The GCN5-like N-acetyltransferase from Lactobacillales posed a problem of mixed chemistry. Its binding site combined basic and acidic side chains, nonpolar patches and exposed backbone, and any polar group buried there would need a partner to replace the water it lost.

Target sequence: MQLKVNATNWQRSAAFAVRMQVFVRERGLALQDEFDDQDNDGTIYAVIYHNDEPVATGRFKQLDATTMRPGRIATLASQRGNGLGAKIIIALEQVGRQHGCTQSVIHSELTAQGFYAKLGYQPSGEPFSEDGVPCILLTKQLTPVID

Starting nanobody (VHH) sequence: QVQLQESGGGLVQAGGSLRLSCAASGNISSIDGFGWYRQAPGKERELVASISSLGLTYYADSVKGRFTISRDNAKNTVYLQMNSLKPEDTAVYYCAADVADDIADGDISGRYIRYWGQGTQVTVSS

Predicted starting complex, target first:
Amino acid sequence: MQLKVNATNWQRSAAFAVRMQVFVRERGLALQDEFDDQDNDGTIYAVIYHNDEPVATGRFKQLDATTMRPGRIATLASQRGNGLGAKIIIALEQVGRQHGCTQSVIHSELTAQGFYAKLGYQPSGEPFSEDGVPCILLTKQLTPVID
Amino acid sequence: QVQLQESGGGLVQAGGSLRLSCAASGNISSIDGFGWYRQAPGKERELVASISSLGLTYYADSVKGRFTISRDNAKNTVYLQMNSLKPEDTAVYYCAADVADDIADGDISGRYIRYWGQGTQVTVSS
Repeated sequence: MQLKVNATNWQRSAAFAVRMQVFVRERGLALQDEFDDQDNDGTIYAVIYHNDEPVATGRFKQLDATTMRPGRIATLASQRGNGLGAKIIIALEQVGRQHGCTQSVIHSELTAQGFYAKLGYQPSGEPFSEDGVPCILLTKQLTPVID
Repeated sequence: QVQLQESGGGLVQAGGSLRLSCAASGNISSIDGFGWYRQAPGKERELVASISSLGLTYYADSVKGRFTISRDNAKNTVYLQMNSLKPEDTAVYYCAADVADDIADGDISGRYIRYWGQGTQVTVSS
């Protein structure tokens, strides 16, 4: 498997192919809710390829000069359970480090806390409700690579 | 696949207590968290309580201080202890299990796989 990180048209097409299958076809999300204004010409995507086919993806988002947010993490059903979502998030965190980010923040559903905790995310504040969904803010400090 | 089986529902007098149980089976290692939901006739299903794999909890305001969610990881079972029951707590109660399974979104909720139990009726008489 090969992980690539870039903003090219072919990378975006690969990311969209995975998101179309996972979020639209499987999960039934509306097209205009899944594909939003943050999917633009400069957007960086991480994509894992298996035999030249995209199988997992994630979207990089920078909230401010020092803060990133990983999003749109999707893995094809045939490849789930192999930790590809974690590999994608780790790759996006490295993009964040390269862009001057010192923290990554996640607006998480409460029940997903354990997944992010394995990646070093910590709760920030108390659980809360958003439109009837229990949520928790999670943060991770992005330490520089020491050489 | 995850299967959920609820038990412990029934008829109880106002002010009484019930304990609901939900046993998970199948691919239980993939479960990230559990929730209890309820649906009264003609109403939308609503969150009652939620618990993460690390034990963080959330309660709807209508049940806070009266209901307690807990989990027994050795038995792969989640519980809802319901105390000081009121007639307005009458509903079908559903267990839910959330599975990330290499799917996530740090920006928008509702992207995880959720499995539902069949529901158990709770009726609180006045």

Residues were numbered sequentially along each chain, without an antibody numbering scheme. All structures and outcomes were computed rather than measured, with each effect judged by comparing predicted interfaces.

At the start, the binder's long CDR3 loop ran past target F23, the segment from R69 to T75, and E109. Its CDR2 lay against target L110, Q113 and P134. Each variant was made from the working design, meaning the best sequence so far.

Introduced into the binder, G to L at position 106 gave a predicted affinity that was severely compromised. This CDR3 glycine had hydrogen bonded through its backbone to target R69, P70 and H107, and the variant could not be placed reliably. Glycine probably allowed a close approach or a backbone shape that leucine could not match.

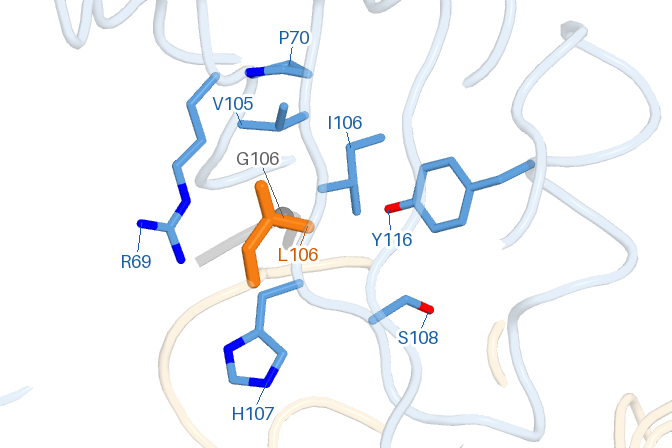
G to L at position 106, with the old residue in gray, the new side chain in orange and target residues, including R69, P70 and H107, in blue. Only one of the repeated predictions is pictured each time, with dashes for its possible hydrogen bonds; the discussion ignores those that don't recur across predictions.

A variant combining L to R at position 56 with G to F at position 110 was predicted to bind far more weakly than the working design. In CDR2, L56 had rested against target L110 and Q113, while the backbone of G110 in CDR3 had bonded to target E109. No dependable complex emerged, and either the new charge or the new bulk could have been responsible.

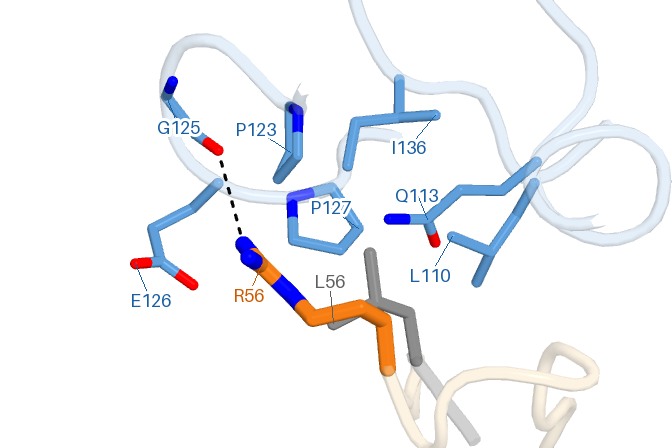
L to R at position 56, near target L110, Q113 and P127.

Given D to R at position 102, the binder was expected to bind much worse. This CDR3 aspartate had bonded to target T75 through its backbone and to the backbone of target G81 through its side chain. The variant's placement was uncertain, but a long cation would be a poor replacement for a short hydrogen bond acceptor.

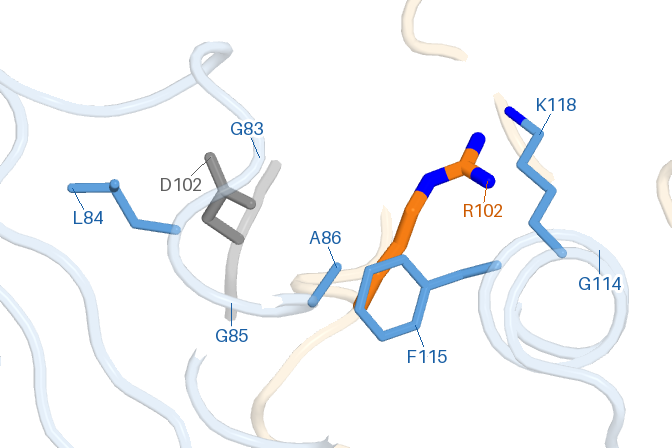
D to R at position 102, laid onto the earlier design's pose near target G83, L84, G85 and F115.

Substituting L to Q at position 54 produced a binder predicted to be tighter, and it became the working design. The CDR2 leucine had touched target Q113 and G114. Glutamine stayed against Q113 and added a hydrogen bond to it, suggesting that an amide suited this polar helix surface. Elsewhere, binder Y112 gained a bond to target E109 and lost contact with target A112.

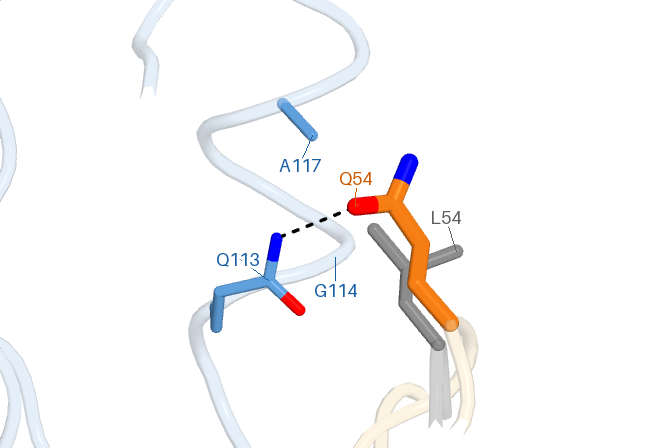
L to Q at position 54, beside target Q113, G114 and A117.

With D to E at position 98 and I to P at position 113, the modelled binder held the target far less firmly. Glutamate still touched target T111 but lost the aspartate's hydrogen bond to it, and proline gave up the isoleucine's contact with target R80. Binder D102 also lost its bonds to target T75. Proline may have distorted CDR3, although the two effects could not be separated.

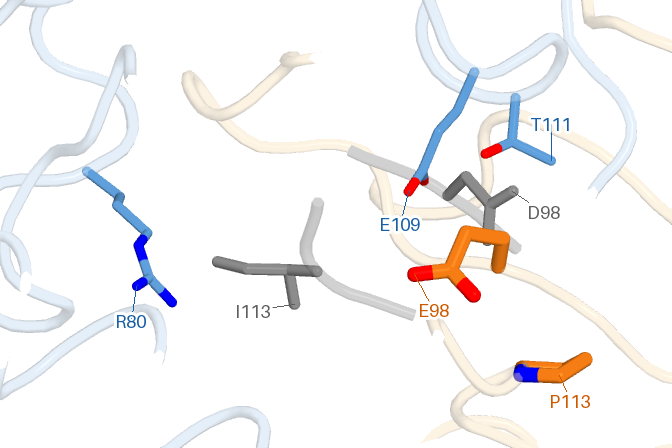
D to E at position 98 and I to P at position 113, with target R80, E109 and T111.

For I to A at position 103, computed affinity fell steeply relative to the working design. The CDR3 isoleucine had nestled against target V22, F23 and R80, whereas alanine only grazed target I73. Contacts shifted elsewhere too, with binder A100 leaving target F115. A methyl group was apparently too small to anchor the loop on this largely nonpolar patch.

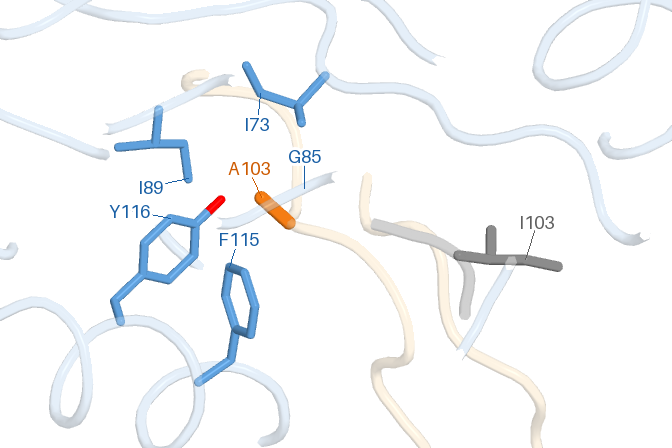
I to A at position 103, with the old binder laid onto the new pose near target I73, F115 and Y116.

Introducing D to L at position 105 greatly compromised predicted affinity. The CDR3 aspartate had lain against target G71 and engaged target R72 through both a salt bridge and a hydrogen bond to its backbone. A leucine side chain could supply neither bond, which may explain why no convincing binding arrangement was found.

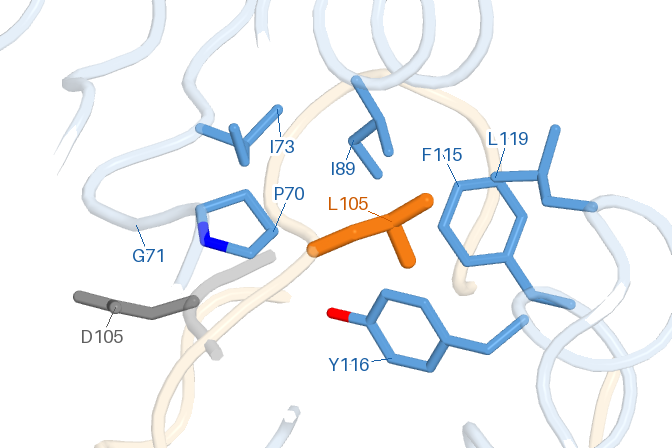
D to L at position 105, laid onto the earlier design's pose near target P70, G71 and I73.

The variant with R to Y at position 114 was predicted to bind more strongly, and the substitution was carried forward. Near the end of CDR3, arginine had by then made only glancing contact with target E109. Tyrosine hydrogen bonded to target E109 and T111 and leaned against the latter, so a rigid ring with a hydroxyl seemed more useful than a flexible charge. Binder S109 also gained contacts with target E130 and V133, while binder Y112 lost its bond to target E109.

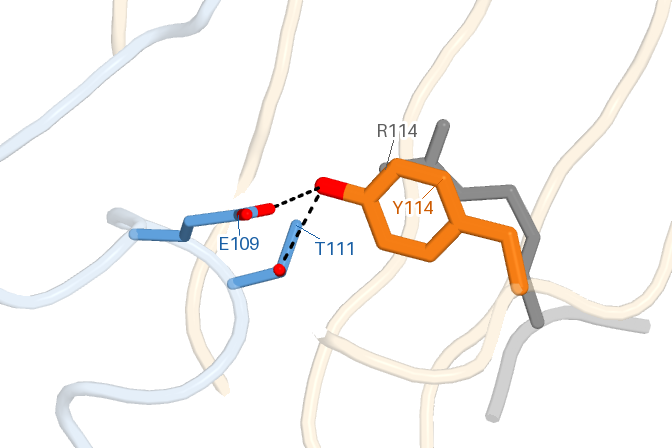
R to Y at position 114, beside target E109 and T111.

Once given R to W at position 111, the binder was expected to bind far worse. This CDR3 arginine had stretched along target F23 and L29, bonded to the backbone of target D33 and formed a salt bridge with target E34. Tryptophan merely brushed target R27, E109, V133 and P134. Its broad, neutral ring apparently could not replace a slender chain with a positive tip.

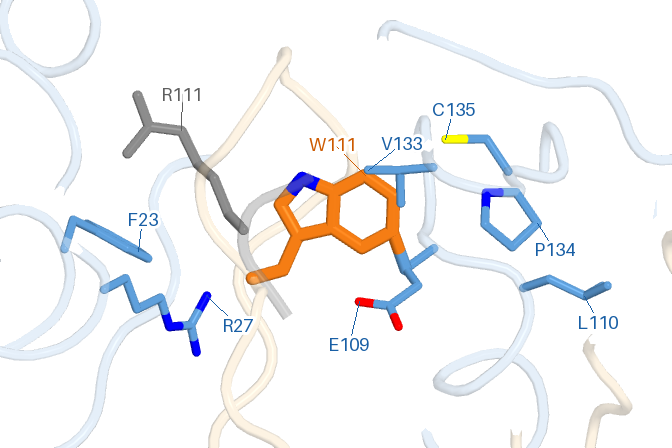
R to W at position 111, with target F23, R27, E109, V133 and P134.

Combining D to I at position 98 with I to V at position 103 yielded a binder predicted to be tighter, and both substitutions entered the working design. Binder I98 kept contact with target T111 without the hydrogen bond. Binder V103 left target R80 but retained target V22 and F23, which alanine had failed to do. The contacts, which showed only losses, did not explain the gain. Removing a carboxylate near target E109 may have helped, but neither substitution could be credited alone.

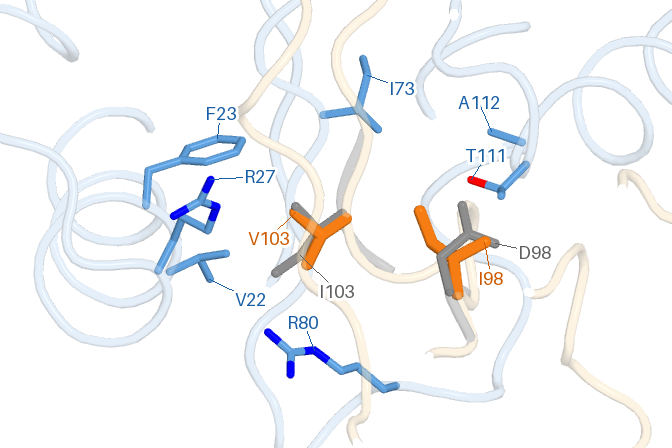
D to I at position 98 and I to V at position 103, with target V22, F23, R80 and T111.

With Y to F at position 58 and D to N at position 105, the modelled binder held the target less firmly. In CDR2, phenylalanine preserved the tyrosine's contacts with target P127, F128, S129 and P134. Asparagine kept the bond to the backbone of target R72 but lost the salt bridge, and binder D107 lost its pairing with target K61 and R69. These changes pointed toward position 105 without isolating it.

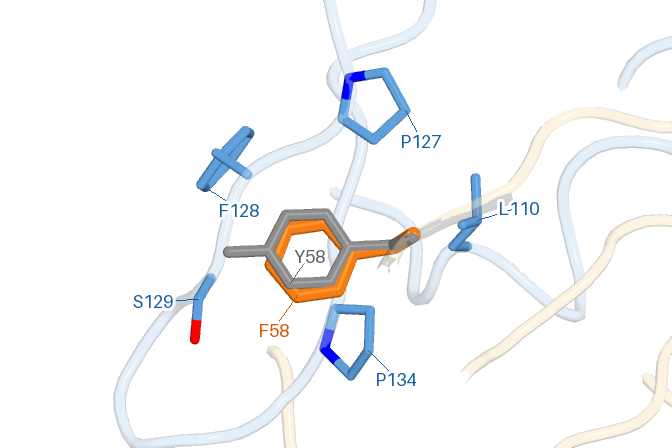
Y to F at position 58, beside target P127, F128, S129 and P134.

For R to D at position 111, computed affinity dropped far below that of the working design. The variant had no trustworthy placement. Reversing the charge presumably turned attraction to target E34 into repulsion, while the shorter chain would cover less of target F23 and L29. Together with the tryptophan result, this suggested that both shape and charge mattered, even though the arginine sat near the like charge of target R72.

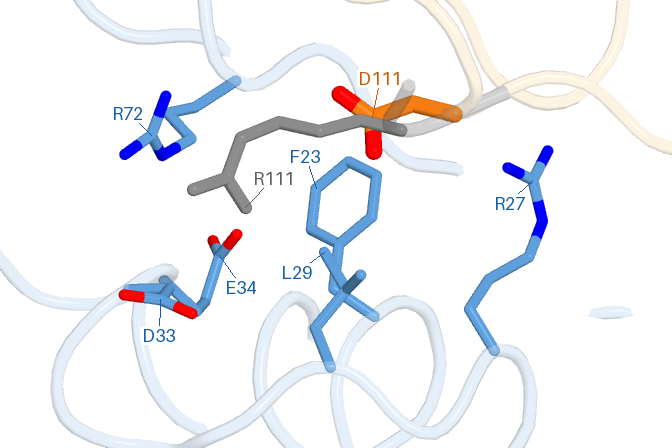
R to D at position 111, with target F23, L29, D33, E34 and R72.

Introduced together, G to K at position 33 and Y to N at position 114 left predicted affinity badly compromised. In CDR1, G33 had bonded backbone to backbone with target T111, which binder Y114 also engaged. Lysine may have crowded this junction, or asparagine may have fallen short of target E109 and T111. The complex was too uncertain to decide between these explanations.

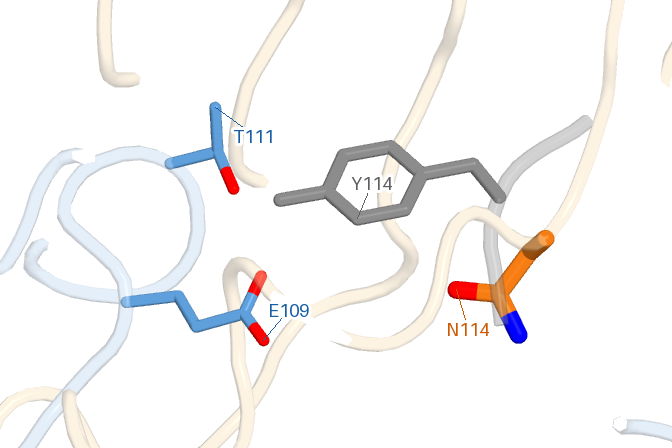
Y to N at position 114, laid onto the earlier design's pose beside target E109 and T111.

A variant carrying D to V at position 32 and D to S at position 101 was predicted to bind far more weakly. Both aspartates had touched target F115, and D101 in CDR3 had also hydrogen bonded to the backbone of target G83, L84, G85 and A86. No reliable pose remained. Such a run of backbone amides can cradle a carboxylate, making serine a plausible cause, though the CDR1 valine could also have contributed.

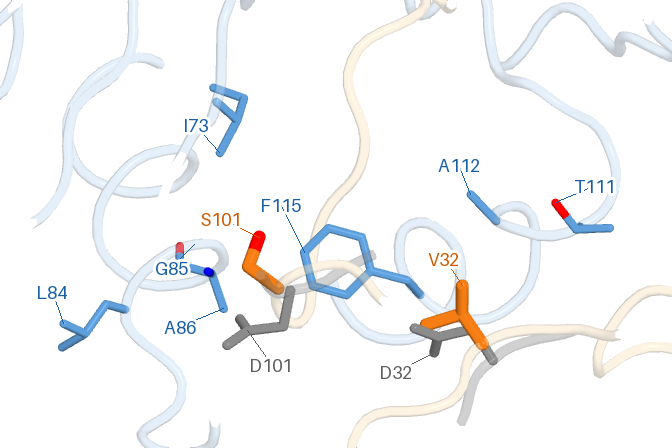
D to V at position 32 and D to S at position 101, laid onto the earlier design's pose near target L84, G85, A86 and F115.

Given D to N at position 105 alone, the binder was expected to bind worse. The bond to the backbone of target R72 again survived while the salt bridge disappeared, and binder D107 traded target K61 and R69 for R72. Asparagine was therefore unfavorable even without the substitution at position 58. Its penalty was milder than that of leucine in an earlier working design, suggesting that hydrogen bonding and charge each contributed.

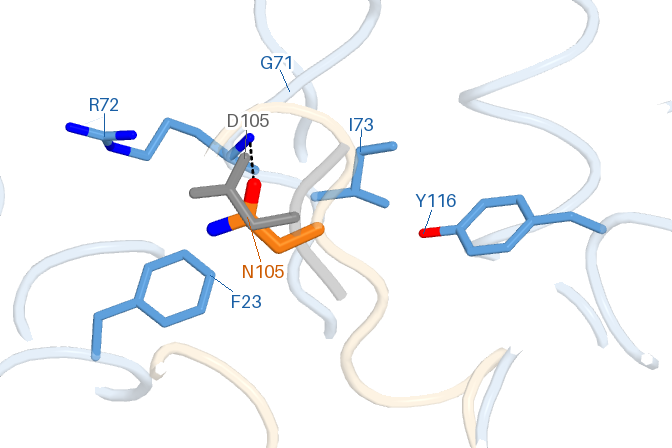
D to N at position 105, with target F23, G71, R72 and I73.

The best design overall carried L to Q at position 54, D to I at position 98, I to V at position 103 and R to Y at position 114. It was predicted to bind far better than the starting nanobody, and its interface was modelled with confidence.

Final sequence: QVQLQESGGGLVQAGGSLRLSCAASGNISSIDGFGWYRQAPGKERELVASISSQGLTYYADSVKGRFTISRDNAKNTVYLQMNSLKPEDTAVYYCAAIVADDVADGDISGRYIYYWGQGTQVTVSS

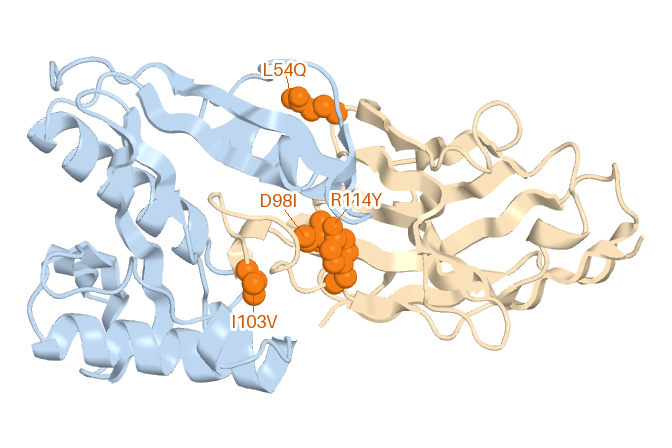
The whole final complex, with the target in pale blue, the binder in pale orange and the side chains that differ from the start as orange spheres.

The predictions favored a binder whose CDR3 carried most of the interface. They called for aspartate at 105 to pair with target R72, glycine at 106 to lie close to the target backbone, arginine at 111 to reach target E34, and a branched nonpolar residue at 103 to cover target V22 and F23. Aspartate at 102, and less certainly at 101, suited the exposed backbone from target G81 to A86, while binder D107 faced the basic cluster of target R59, K61 and R69.

Around that core, the predictions favored neutral hydrogen bonding side chains, with glutamine at 54 for target Q113 and tyrosine at 114 for target E109 and T111. Isoleucine suited position 98, at least alongside valine at 103. They argued against adding bulk at 106, shrinking 103 to alanine, removing the charge at 105, placing tryptophan at 111, or reversing the charge at 102 or 111.